Mutating a minibinder against a Caulobacter DUF2188 protein

The target was a DUF2188 domain-containing protein from Caulobacter, or possibly one domain of it.

Target sequence: MFRYLVFPASDGWRVRLENDDRSLRFDTLQSAERRARWLSMRAAVQGAESEILLLDDAGATVGRWRGERYESLRPFIVVAA

Starting binder sequence: SLSKKDIKKLEKIKKKIKKLAKKLDKSKSPKERKKLRQQVIDNILDAVGIAYDAGLFDSPSKALRWVIGFLSGIKGPSFKKIANELLNKHKN

Modelled complex:
């Protein structure tokens, strides 16, 4: 399984493979996300499974792509009375 | 829409795919055929990347379908088989 991380950085947005120190920089979330989704298609064509994790500033996963399906992973919000 | 620069890149890739597919149609070596098939696929995926990065499609699968249409002038059984296999795997 290949896991691609899409995350904010001081210089914009970055994409990297989970176990790889190298990353690609993009000006916008949209362009970073497109690159990750293309990488996921390339992996699928080569017979590999992959997923994409969208991270927030704190490194928490807030969304996930598997194939062309997106899932929001926002935590429960407890509203104080 | 695609820029003139992106269109030129796509045309260059199309020419490369034509050459590879022709070699694949003529090849009798299983090892050579496997290598050439992978090269055709890699070039198709490069074209998908260009089209998808342009922001014209809301999914990589739609960009793939468009690219296969763009490449539809390429003749021969090897390219047709690869194209059909990719479209079947990525129905959308």
């Amino acid at each position: 399984m290949f896991r691609y991380l899409v995350f904010p950085a001081s210089d914009g947005w970055r994409v990297r493979l989970e176990n790889d120190d190298r990353s690609l920089r993009f000006d916008t979330l949209q362009s970073a996300e497109r690159r990750a989704r293309w990488l996921s298609m390339r992996a699928a064509v080569q017979g590999a499974e992959s997923e994409i994790l969208l991270l927030d500033d704190a490194g928490a996963t807030v969304g996930r792509w598997r194939g062309e399906r997106y899932e929001s992973l926002r935590p429960f919000i407890v509203v104080a009375a | 829409s695609l820029s003139k620069k992106d269109i030129k890149k796509l045309e260059k890739i199309k020419k490369k795919i034509k050459k590879l597919a022709k070699k694949l149609d003529k090849s009798k070596s299983p090892k050579e055929r496997k290598k050439l098939r992978q090269q055709v696929i890699d070039n198709i995926l490069d074209a998908v990347g260009i089209a998808y990065d342009a922001g014209l499609f809301d999914s990589p699968s739609k960009a793939l379908r468009w690219v296969i249409g763009f490449l539809s002038g390429i003749k021969g059984p090897s390219f047709k088989k690869i194209a059909n296999e990719l479209l079947n795997k990525h129905k959308n």

Every structure and every effect on binding described here came from a computational prediction, and none was measured.

Trial 1. On this prediction, N92R would make binding weaker. N92, the binder's last residue, sat in a loop and hydrogen-bonded to target E68. Arginine can pair with glutamate, but R92 made no lasting contact with the target, perhaps because its longer side chain was poorly placed for that partner. The starting design remained the current lead.

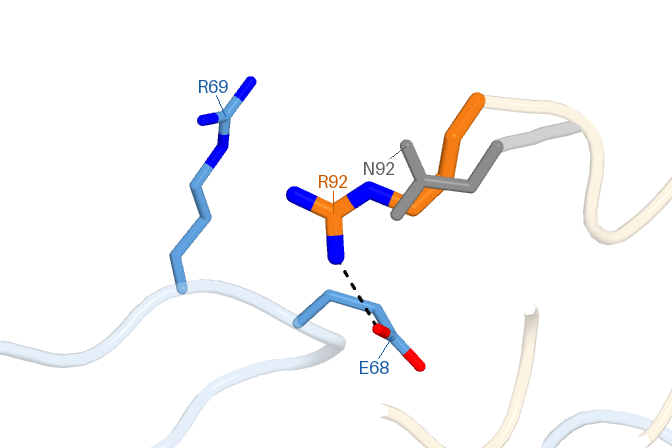
N92R is shown near target E68 and R69, with the old side chain in gray, the new one in orange and the target's residues in blue. Dashes in these pictures mark polar contacts in a single prediction; only those that persist from model to model count as bonds in the text.

Trial 2. Once F57Y was introduced, the design was predicted to bind much more weakly. Binder F57, in a loop, had no stable target contact, whereas Y57 made a backbone hydrogen bond to target R34. Binder Y52 gained a similar bond, and binder D42 and D46 formed salt bridges with target R42. These apparent gains did not explain the result, and the mutation was dropped.

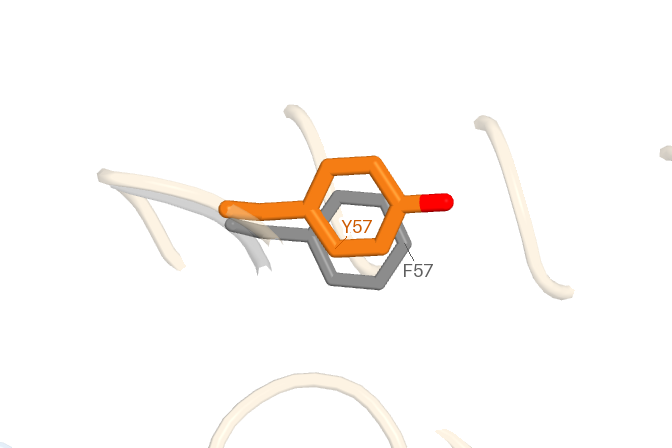
F57Y is shown in close-up, with no target residue near enough to be drawn.

Trial 3. With V48Y+D53K, the computed affinity for the target fell sharply. In binder helix 2, V48 had only grazed target W38 and M41, while D53 had formed a salt bridge with target R35. The mutant could not be placed reliably on the target. Tyrosine may have been too bulky, and lysine may have been repelled by R35, but their effects could not be separated. Neither was kept.

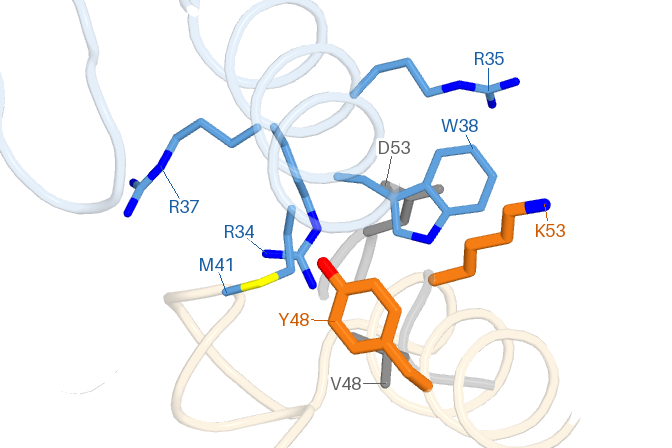
V48Y+D53K is shown with target R34, R35, R37, W38 and M41.

Trial 4. The prediction was that I41T+Y52R would make binding far weaker. Both positions lay in binder helix 2, where I41 had lightly touched target V45, and Y52 had rested against target R34 and R37 and hydrogen-bonded to the latter. No dependable bound structure emerged. Putting an arginine among arginines was a plausible cause, although threonine could also have loosened the binder's own packing. The current lead was unchanged.

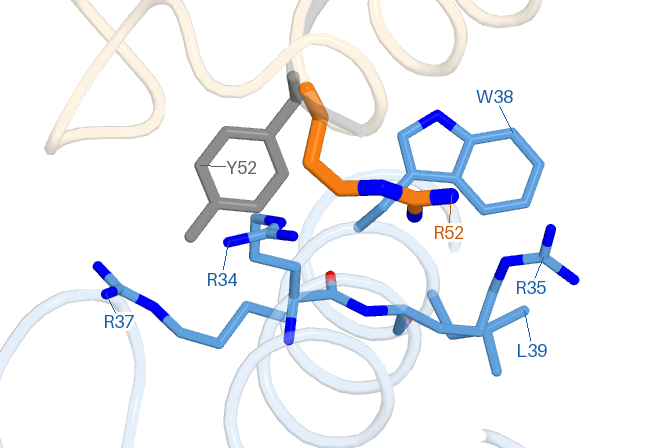
Y52R is laid onto the earlier design's pose, beside target R34, R35, R37, W38 and L39.

Trial 5. Once L45A was introduced, the design became a much weaker binder in the model. From helix 2, binder L45 had packed against target M41, R42 and V45 and made a backbone hydrogen bond to target W38. With alanine there, the binding arrangement became uncertain. Alanine suits a helix and keeps the same backbone, so the loss probably reflected the missing hydrophobic bulk. Leucine was retained.

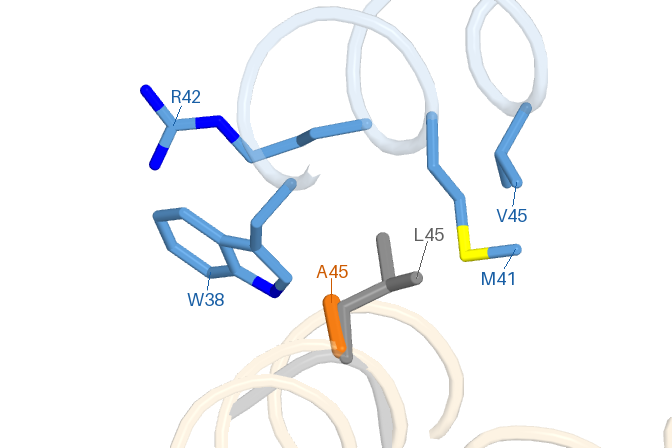
L45A is laid onto the earlier design's pose, beside target W38, M41, R42 and V45.

Trial 6. With D58Y, the predicted affinity fell. This binder loop position kept its backbone hydrogen bond to target R37, but contacts shifted elsewhere. Binder Y52 gained hydrogen bonding to target R34 and packing against W38, while binder L45 lost its bond to target W38 and its packing against M41 and R42. The disturbance around L45 may have outweighed the gains, and the starting design stayed the current lead.

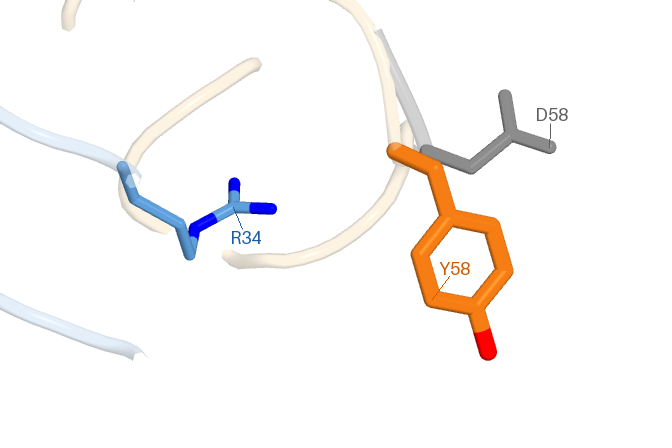
D58Y is shown with target R34.

Trial 7. On this prediction, S78A would make binding stronger. Position 78 lay in binder helix 4, and neither serine nor alanine held a contact with the target, so the interface offered no explanation. Alanine generally favors a helix more than serine does, and it may have steadied the binder's fold. The S78A design became the current lead.

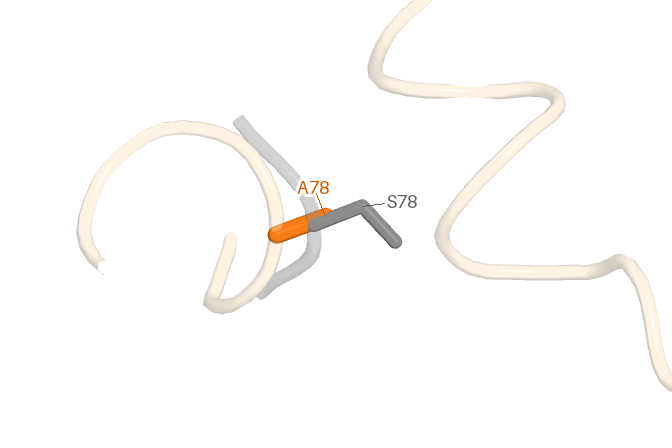
S78A is shown in close-up, with no target residue near enough to be drawn.

Trial 8. Once S59E+S61Q was introduced, the binder was expected to hold the target far more weakly. Binder S59, in the loop before helix 3, had brushed target R37 and E68, and S61, within that helix, had hydrogen-bonded to E68 through both backbone and side chain. The mutant had no trustworthy placement. Glutamate may have repelled E68, or glutamine may have been too long to reproduce serine's bonds. Both serines were retained.

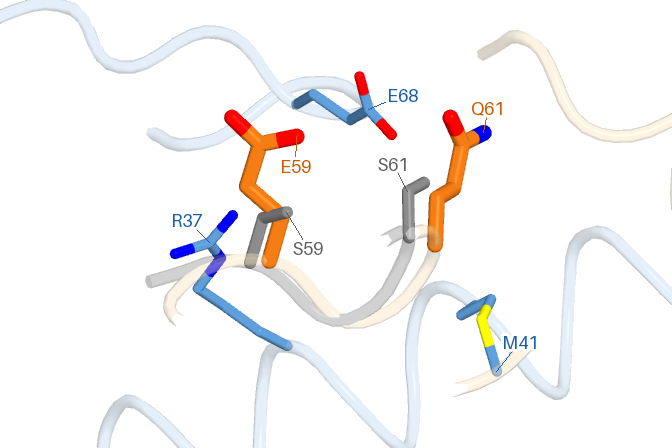
S59E+S61Q is shown with target R37, M41 and E68.

Trial 9. With Y52F, the modelled affinity rose. The ring in binder helix 2 still lay against target R34 and R37, although removing the hydroxyl cost the hydrogen bond to R37. Meanwhile, binder F52 and F57 each gained a backbone hydrogen bond to target R34. Arginine offers an aromatic ring both a hydrocarbon stem and a flat end to lie against, and phenylalanine may have settled there more comfortably. Y52F joined S78A in the current lead.

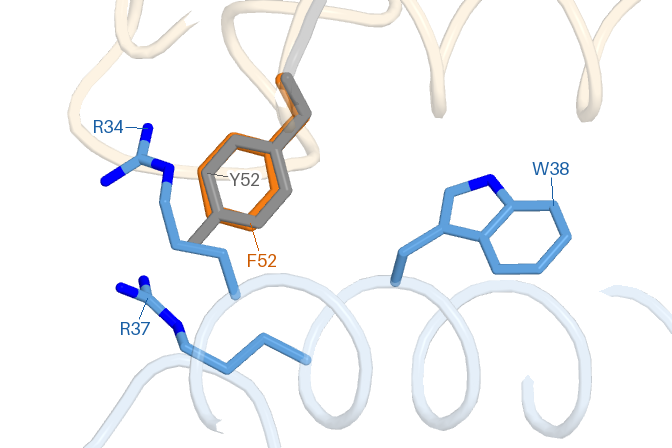
Y52F is shown with target R34, R37 and W38.

Trial 10. According to the prediction, D58Y+L64K would weaken binding greatly. Binder loop residue D58 had made a backbone hydrogen bond to target R37, and L64 in binder helix 3 had leaned on target M41. The model found no convincing bound arrangement. D58Y had already been unfavorable on an earlier design, and a charged lysine beside nonpolar M41 may have added to the harm, though L64K was not tried alone. The pair was discarded.

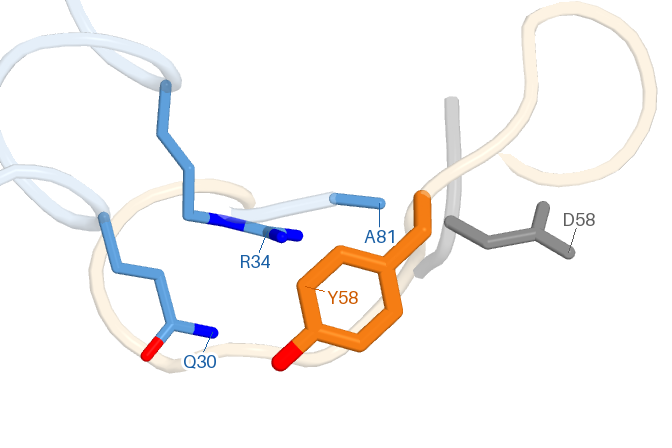
D58Y is laid onto the earlier design's pose, beside target Q30, R34 and A81.

Trial 11. Once F52L was introduced, predicted binding became much weaker. The leucine in binder helix 2 kept the backbone hydrogen bond to target R34, but it packed against target W38 instead of R34 and R37. Binder F57 also lost its backbone bond to R34. This suggested that hydrophobicity alone was insufficient here and that the arginines were better matched by a flat ring. F52 stayed in the current lead.

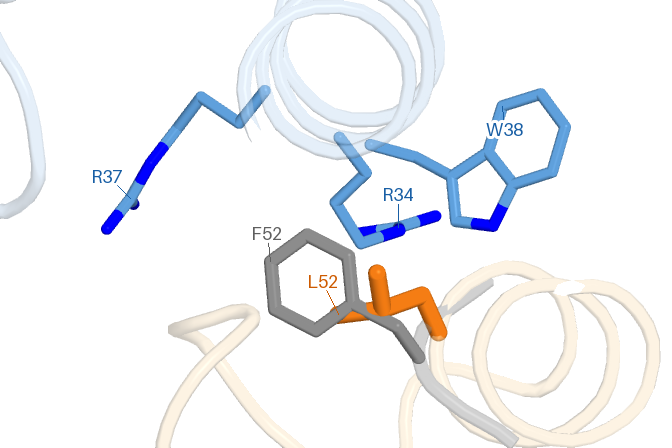
F52L is shown with target R34, R37 and W38.

Trial 12. With L45F+K89I, the computed affinity dropped steeply. In binder helix 2, F45 kept leucine's contacts with target W38, M41, R42 and V45 and added packing against W38. In binder helix 4, K89 had skimmed target A44 and V45, whereas I89 made no persistent contact. These modest changes did not account for so large a loss, and neither mutation could be singled out. Both were dropped.

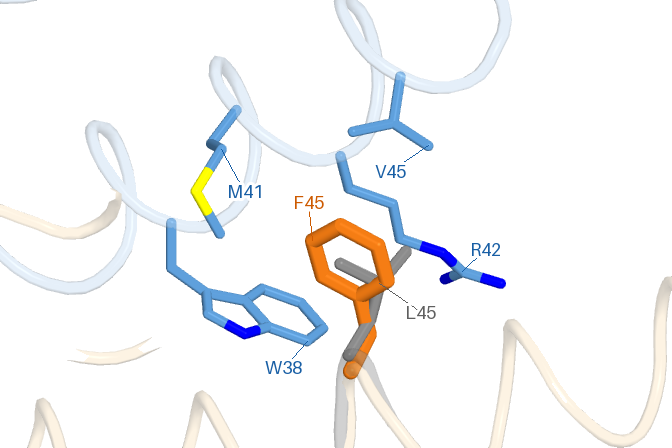
L45F is shown with target W38, M41, R42 and V45.

Trial 13. On this prediction, V48I would leave binding about the same. In the current lead, V48 of binder helix 2 rested against target W38. The slightly larger isoleucine reached target M41 as well, but binder L45 lost its own packing against M41. One hydrophobic contact seemed to have been traded for another, and the current lead kept valine.

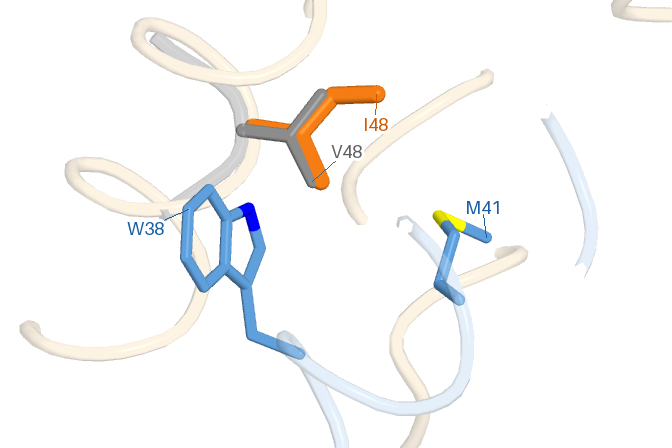
V48I is shown with target W38 and M41.

Trial 14. Once D58K was introduced, the design was predicted to bind about as tightly as before. The binder loop kept its backbone hydrogen bond to target R37, and neighboring binder S59 gained a hydrogen bond to target E68. Tolerance of a charge reversal fitted a contact made through the backbone, although the earlier tyrosine showed that the side chain could still matter. D58K was not carried forward.

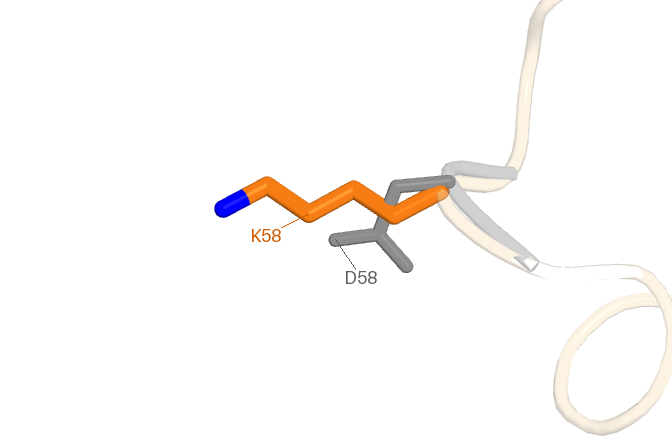
D58K is shown in close-up, with no target residue near enough to be drawn.

Trial 15. With V48I+H90F, the predicted affinity rose. H90 in binder helix 4 had packed against target M41 and V45, and F90 extended that coverage to A44. Binder position 48 shifted its packing from target W38 to M41, and binder K89 settled against target V45. Since V48I alone had made little difference, the likelier source of the gain was phenylalanine suiting this nonpolar patch better than the more polar histidine, though the mutations may have cooperated. Both entered the current lead.

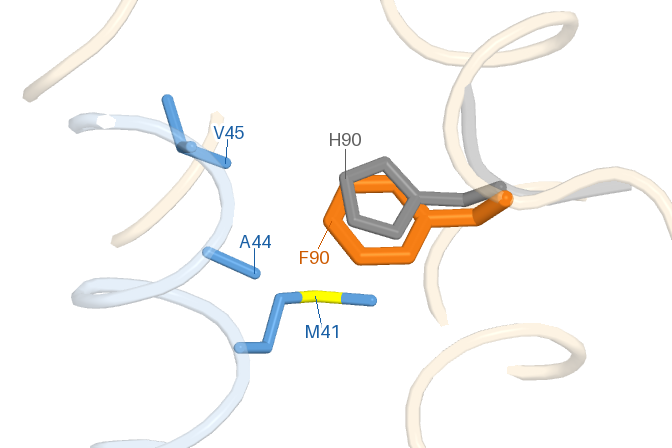
H90F is shown with target M41, A44 and V45.

Trial 16. The model indicated that I48M+S59R would make binding weaker. In binder helix 2, M48 reached target W38 as well as M41, and in the loop, R59 lay against target E68, which serine had only grazed. However, binder L45 and L64 both lost their packing against target M41. That loss may have outweighed the new contacts, but it could not be assigned to either mutation. Neither was kept.

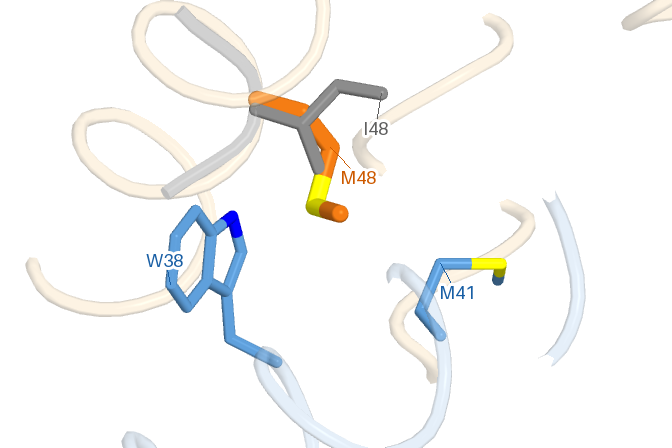
I48M is shown with target W38 and M41.

The best design overall came from trial 15 and carried V48I+Y52F+S78A+H90F. It was predicted to bind far more strongly than the starting design, and its interface was modelled with confidence.

Final binder sequence: SLSKKDIKKLEKIKKKIKKLAKKLDKSKSPKERKKLRQQVIDNILDAIGIAFDAGLFDSPSKALRWVIGFLSGIKGPAFKKIANELLNKFKN

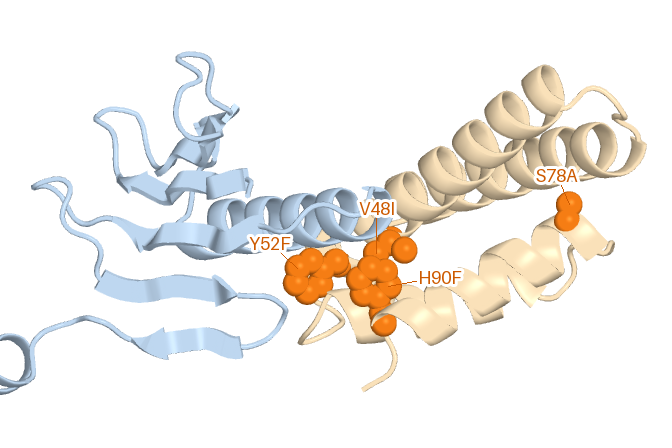
The whole final complex is shown with the target in pale blue, the binder in pale orange and the side chains that differ from the start as orange spheres.

Against this target, the predictions favored hydrophobic coverage of the helical patch formed by M41, A44 and V45. The binder supplied it with leucines at 45, 64 and 86, a compact branched residue at 48 and phenylalanine at 90, with K89 lying alongside. Against target R34 and R37, the preference was for an aromatic ring at binder position 52, with phenylalanine ahead of tyrosine. Away from the interface, alanine was favored over serine at binder position 78.

Around that core, the favored design kept polar contacts: an acidic binder D53 paired with target R35, backbone hydrogen bonds from binder F57 and D58 to target R34 and R37 respectively, and a small binder S61 bonded to target E68, with binder P60 packed beside it. The predictions argued against shrinking binder L45, replacing the ring at 52 with leucine, placing tyrosine at 57 or 58, or placing arginine at 92. Less certainly, because the evidence came from paired mutations, they also argued against like charges facing target R34, R35, R37 or E68, and against a charge beside target M41. Extra contacts were no guarantee of improvement, especially when they came at the expense of binder L45's packing against target M41.